The target was the small CPxCG-related zinc finger protein from Bacillota.

Target sequence (possibly one domain of the protein): MTDSTVKNASMIAEDTLIEMKCTACGHIDNVPDWIIGEFAEEYRMSGKHGEVEIECPVCNGPRRRIK

Starting nanobody (VHH), numbered sequentially along the chain: QVQLVESGGGLVQAGDSLRLSCAASGRTSSNYDYAWFRQAPGKEREFVAAIYWSDGNTYYADSVRGRFTISKDNAKNTVNLRMNSLKSEDTAIYYCAAIFAKRVLKNFEPSYFAYWGQGTQVTVSS

Structure prediction before any mutation:
Amino acid sequence: MTDSTVKNASMIAEDTLIEMKCTACGHIDNVPDWIIGEFAEEYRMSGKHGEVEIECPVCNGPRRRIK
Amino acid sequence: QVQLVESGGGLVQAGDSLRLSCAASGRTSSNYDYAWFRQAPGKEREFVAAIYWSDGNTYYADSVRGRFTISKDNAKNTVNLRMNSLKSEDTAIYYCAAIFAKRVLKNFEPSYFAYWGQGTQVTVSS
Repeated sequence: MTDSTVKNASMIAEDTLIEMKCTACGHIDNVPDWIIGEFAEEYRMSGKHGEVEIECPVCNGPRRRIK
Repeated sequence: QVQLVESGGGLVQAGDSLRLSCAASGRTSSNYDYAWFRQAPGKEREFVAAIYWSDGNTYYADSVRGRFTISKDNAKNTVNLRMNSLKSEDTAIYYCAAIFAKRVLKNFEPSYFAYWGQGTQVTVSS
């Protein structure tokens, strides 16, 4: 069990955070990898190709994974 | 995928009630859990309330607990926010948001949410 001062215990125990950047406004934040995985599955099921894009909570533009 | 459209915002006086509605559309709208966020000018989006679609469990930010009620209507595929005892501090754009219904969250960070509505303005005059 890791340090109890972390705000989101599920992210410590199970989640890997993936840094993402909005290509429109430059906002950077962290998204659990399982969420990116669910987007990728939706892309696969719908026949959509390319990098996963998630709506930016600051400007509504697309966030993409930072490599 | 799911598309979200909010409605019901407006100008009200302190102490009034208001009901917001979020219409969720798409083939798999039941595969998501839903939340309301709000954003006042110059501030970051903040969590207001969430509802887990499958079991109807709810969670509220401390600032709205006891005043706001989130609910769902399975037949209409809507998520609703009834806001009672409104204060000037509740003035904001209110956003409906959806996250994949795969896990119980410890917190409701805006960065986790997959889909967002366009927002509806609520203005509370004193």

All structures and all changes in binding described here were computational predictions, not measurements.

The first mutant, E109I in the binder's CDR3, was a far better predicted binder than the starting design. Neither the glutamate nor the isoleucine made a stable contact with the target, so the contacts did not explain the gain. Removing a negative charge may have helped near a target rich in acidic residues, or isoleucine may have suited the loop's conformation. E109I was carried forward.

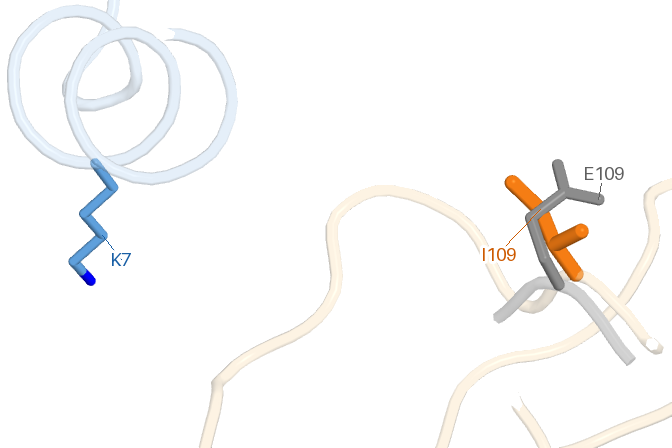
E109I near target K7, with the old side chain in gray, the new one in orange and target residues in blue. Dashes in these pictures mark polar contacts in a single prediction; the text counts only contacts that most of the models share.

I99V, also in CDR3, gave a poorer predicted binder than the best design so far. I99 had only grazed I35 on the target's helix, and valine, one carbon shorter, kept no consistent contact. The binder shifted on the target, and its K106 came to rest against target M11. The extra carbon may have helped hold the loop in position, and isoleucine was retained.

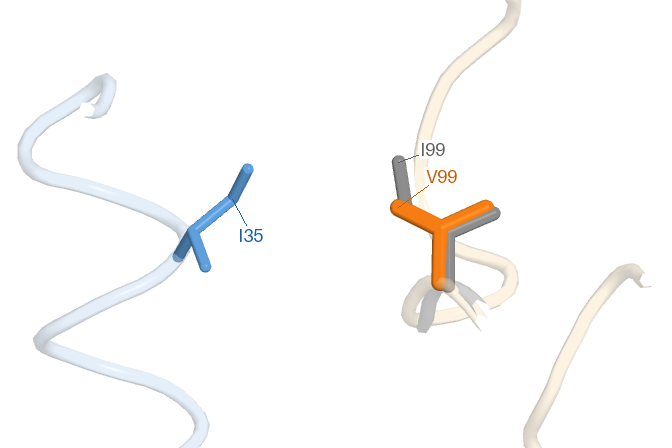
The I99V mutation beside target I35.

With S111L, the nanobody became a far poorer predicted binder. In CDR3, S111 had packed against target D29 and hydrogen-bonded to the backbone of N30, while its own backbone bonded to target R63. The mutant could not be placed reliably on the target, so its contacts were unknown. Leucine is larger and has no hydroxyl, which probably made it a poor fit for this close, polar site. Serine was kept.

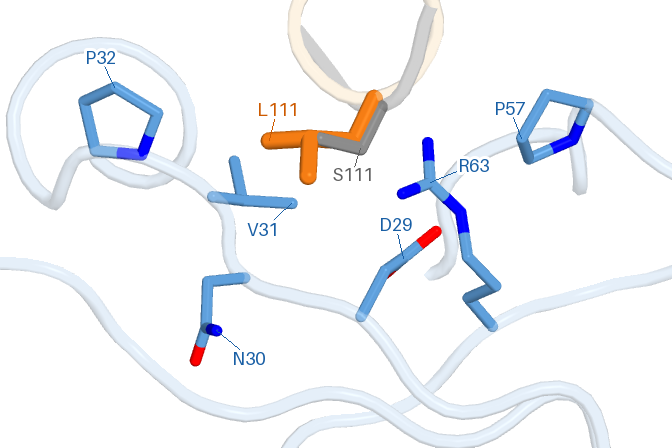
S111L laid onto the earlier design's pose, with target D29, N30, V31, P32, P57 and R63.

The neighboring CDR3 mutation P110R produced a better predicted binder. Arginine lay against target P57, as proline had, and the differences appeared elsewhere. Binder R45, in the framework, gained a hydrogen bond to target N60, the backbone of binder F113 bonded to target R63, and binder W116 packed against target E55. Replacing the rigid proline may have let the loop settle more closely, and a positive charge may have suited the acidic target. P110R joined E109I in the best design so far.

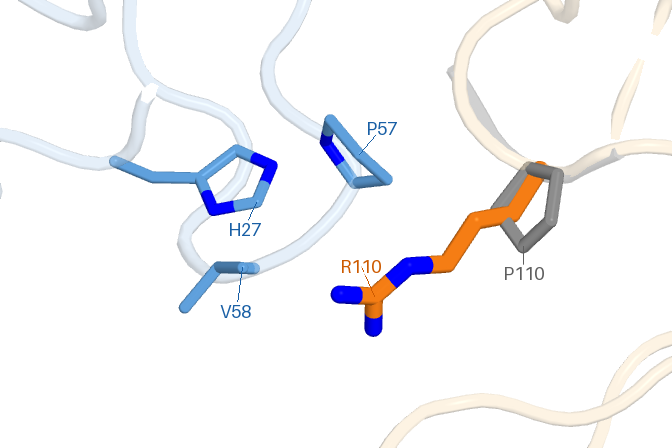
P110R with target H27, P57 and V58.

Changing that arginine in turn, R110L, made for a poorer predicted binder. Leucine still packed against target P57, so the contacts offered no clear cause. The result suggested that arginine contributed more than nonpolar contact or the absence of proline, perhaps through its charge or its long, flexible side chain. R110 stayed.

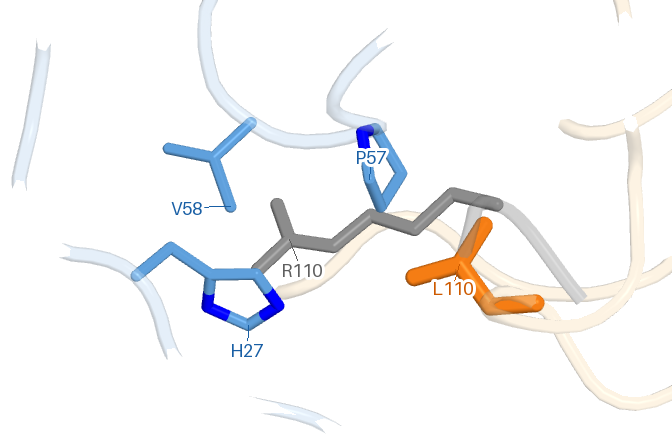
R110L alongside target H27, P57 and V58.

F113Y, in CDR3, was a far poorer predicted binder than the best design so far. Both residues met the target only through a backbone hydrogen bond to R63, which left the size of the loss unexplained. One possibility was that the ring supported the loop from within the nanobody, where an added hydroxyl would be hard to accommodate. The mutation was discarded.

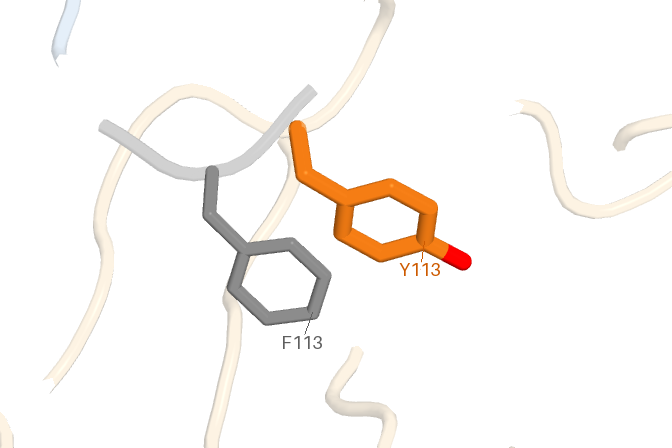
F113Y, with no target residue close enough to be drawn.

In CDR1, Y32F yielded a poorer predicted binder. Y32 had formed a hydrogen bond with E42 on the target's helix, whereas phenylalanine made only marginal contact with it. Because the two side chains differ only by a hydroxyl, the loss most likely came from removing that group and its bond to the carboxylate. Tyrosine was retained.

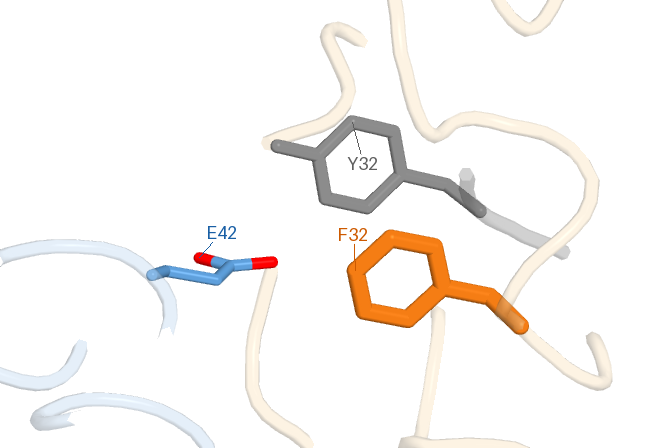
Y32F opposite target E42.

The CDR3 mutant Y112L was about equal to the best design so far as a predicted binder. Leucine packed against target P32 and I35 just as tyrosine had, although the binder's placement shifted. This nonpolar patch evidently accepted a large aliphatic side chain in place of a ring. With no clear gain, the mutation was not adopted.

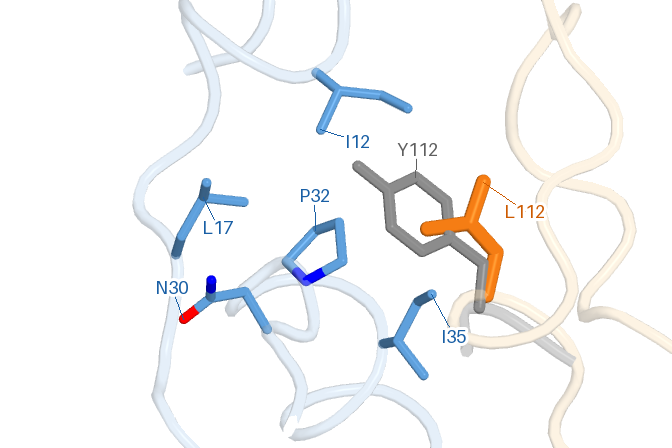
Y112L among target I12, L17, N30, P32 and I35.

A far poorer predicted binder resulted from R110Y. Tyrosine preserved the contact with target P57, but target N60 lost its hydrogen bonds to binder R45 and to the backbone of binder G117. The bulky, rigid ring may have disturbed how the nearby framework met this target loop. Since every residue tried at position 110 touched P57, that contact alone did not account for the preference for arginine, which was kept.

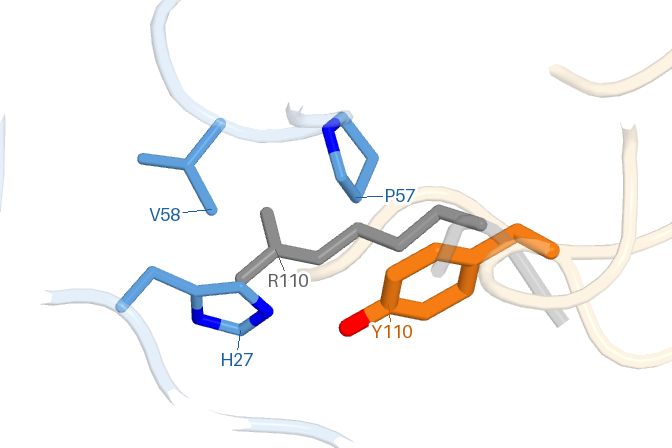
R110Y next to target H27, P57 and V58.

S111Y also gave a far poorer predicted binder. No dependable binding arrangement emerged to replace the one in which serine had touched target D29 and bonded to N30 and R63. Tyrosine has a hydroxyl, but carries it at the far end of a large ring. Together with the leucine result, this suggested that the site had room only for a small side chain, and S111 remained.

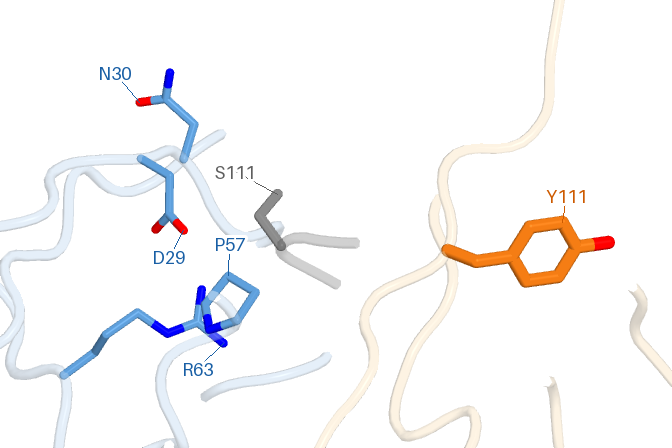
S111Y laid onto the earlier design's pose, with target D29, N30, P57 and R63.

A114V, near the end of CDR3, was a better predicted binder than the best design so far. Alanine had packed against target F39. Valine kept that contact and also reached I54 on a target strand. Its additional methyl groups probably filled spare room between these hydrophobic residues without introducing a polar group that would need a partner. A114V was carried forward with E109I and P110R.

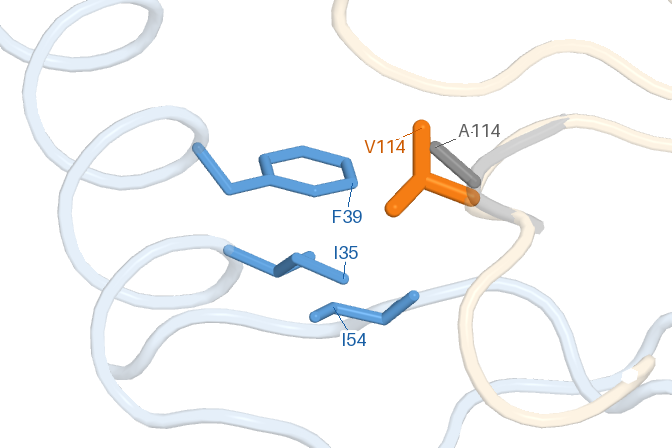
A114V with target I35, F39 and I54.

Against this updated design, Y112T was a poorer predicted binder. Threonine still touched target P32 and I35. Elsewhere, binder F100 gained contact with target W34, while binder R27 in CDR1 lost a salt bridge to target E42. Being smaller and more polar than leucine, which had been tolerated, threonine probably covered the nonpolar patch less well. It was not kept.

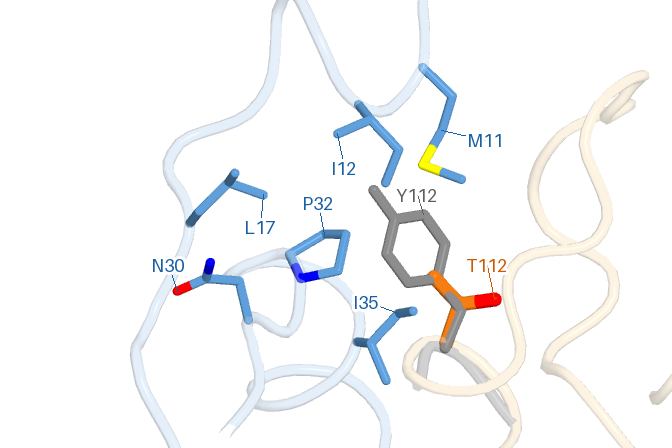
Y112T surrounded by target M11, I12, L17, N30, P32 and I35.

The CDR3 mutation K102Y likewise led to a poorer predicted binder. Tyrosine packed against W34 and E38 on the target's helix, as lysine had. Binder S30 gained a hydrogen bond to target E42 and binder F100 reached target W34, but the salt bridge between binder R27 and E42 disappeared. Lysine may have fitted better because it could lay its aliphatic stem along the tryptophan while holding a positive charge near the glutamate. K102 was retained.

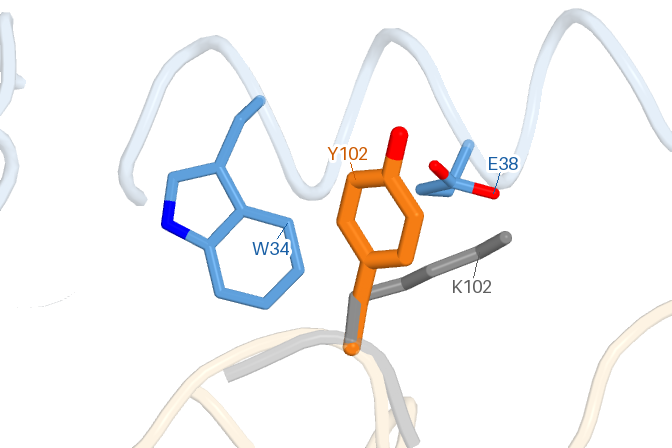
K102Y beside target W34 and E38.

Y112F was neither a better nor a poorer predicted binder to any clear degree. Phenylalanine maintained the packing against target P32 and I35, indicating that the tyrosine hydroxyl mattered little here, in contrast to binder position 32. The salt bridge from binder R27 to target E42 was absent in this mutant too, so its loss alone was unlikely to explain the Y112T and K102Y results. Tyrosine stayed in place.

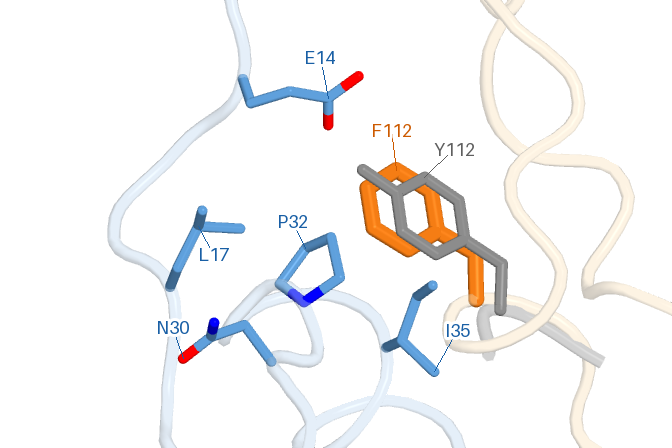
Y112F with target E14, L17, N30, P32 and I35.

Back in CDR1, Y32M was a poorer predicted binder than the best design so far. Methionine merely brushed target E42, where tyrosine had formed a hydrogen bond. Binder T28 now packed against E42 and bonded to it, while binder R27 lost its salt bridge. The new contacts apparently did not compensate, and the result agreed with Y32F in pointing to the tyrosine hydroxyl. The mutation was dropped.

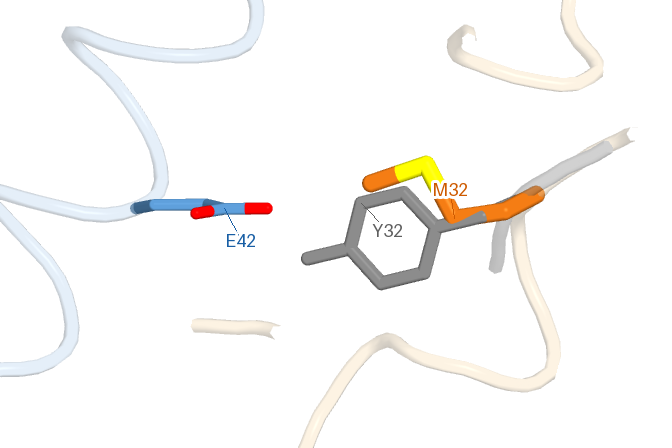
Y32M near target E42.

Y32D turned the design into a far poorer predicted binder. The hydrogen bond to target E42 was gone and aspartate made no lasting contact with the target, although binder I99 now packed against target I35. Besides being too short to replace tyrosine, aspartate brought a negative charge toward a glutamate. Repulsion could explain why it fared worse than the neutral replacements. Y32 was kept.

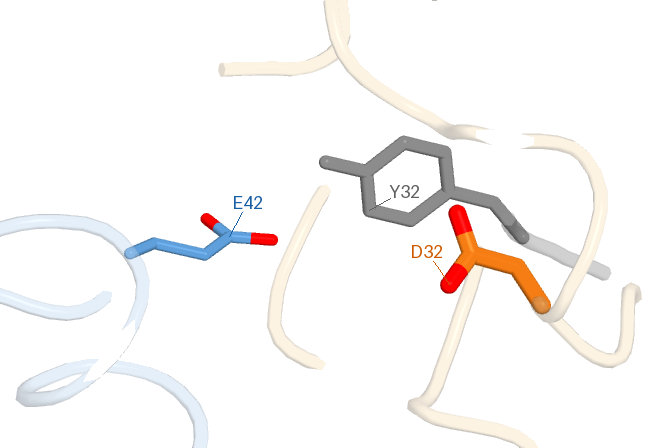
The Y32D mutation and target E42.

The mutant Y112G was a far poorer predicted binder as well. Tyrosine had covered target P32 and I35, but glycine made only slight contact with I35, and the binder moved. Binder I99 and F100 gained contacts with target I35 and W34, respectively, and binder K102 formed a salt bridge with target E38, while binder R27 lost its bridge to E42. Removing the side chain probably exposed the nonpolar patch and loosened the loop. The trend at this position followed hydrophobic bulk, with tyrosine, phenylalanine and leucine comparable, threonine behind them and glycine last. The mutation was rejected.

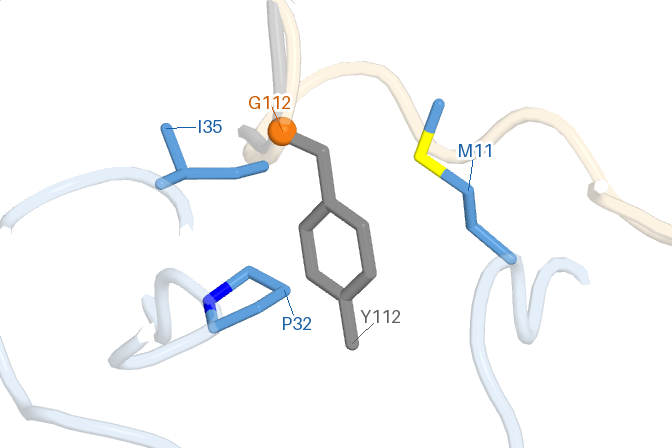
Y112G with target M11, P32 and I35, the old binder laid onto the new pose.

The best design overall was E109I/P110R/A114V. It was a far better predicted binder than the starting nanobody, and its interface was modelled with confidence.

Final sequence: QVQLVESGGGLVQAGDSLRLSCAASGRTSSNYDYAWFRQAPGKEREFVAAIYWSDGNTYYADSVRGRFTISKDNAKNTVNLRMNSLKSEDTAIYYCAAIFAKRVLKNFIRSYFVYWGQGTQVTVSS

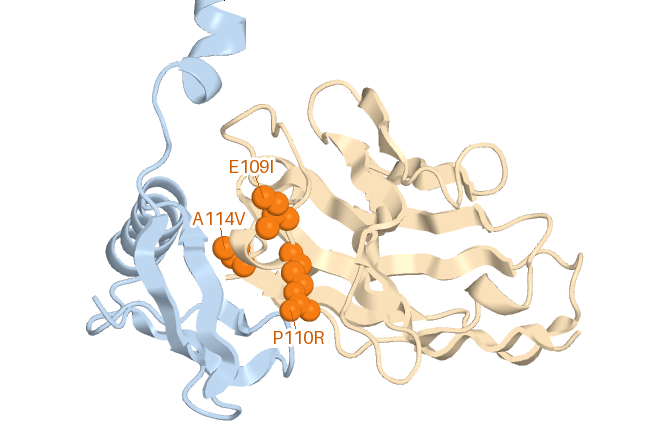
The whole final complex, with the target in pale blue, the binder in pale orange and the side chains that differ from the start as orange spheres.

For this target, the predictions favored a CDR3 that covered the nonpolar surface formed by target P32, I35, F39 and I54. This called for a large hydrophobic side chain at binder position 112 and valine over alanine at 114, alongside the untested F100 and Y115. The acidic residues bordering that surface were met by hydrogen-bond donors and positive charges. Binder Y32, Y115 and R27 engaged target E42, binder K102 lay against target W34 and E38, and binder R103 paired with target D15. Along the target's strands and P57 loop, the predictions favored the small, polar serine at binder position 111 and arginine at 110, supported by framework contacts from R45, W116 and G117.

The predictions most strongly disfavored bulk at binder position 111, a negative charge at 32, tyrosine at 110 and removal of the side chain at 112. Losing the hydroxyl at 32, shortening I99 and replacing K102 with tyrosine carried smaller costs. Residues whose side chains made no stable target contact also mattered, since isoleucine was strongly preferred to glutamate at 109, as was phenylalanine to tyrosine at 113.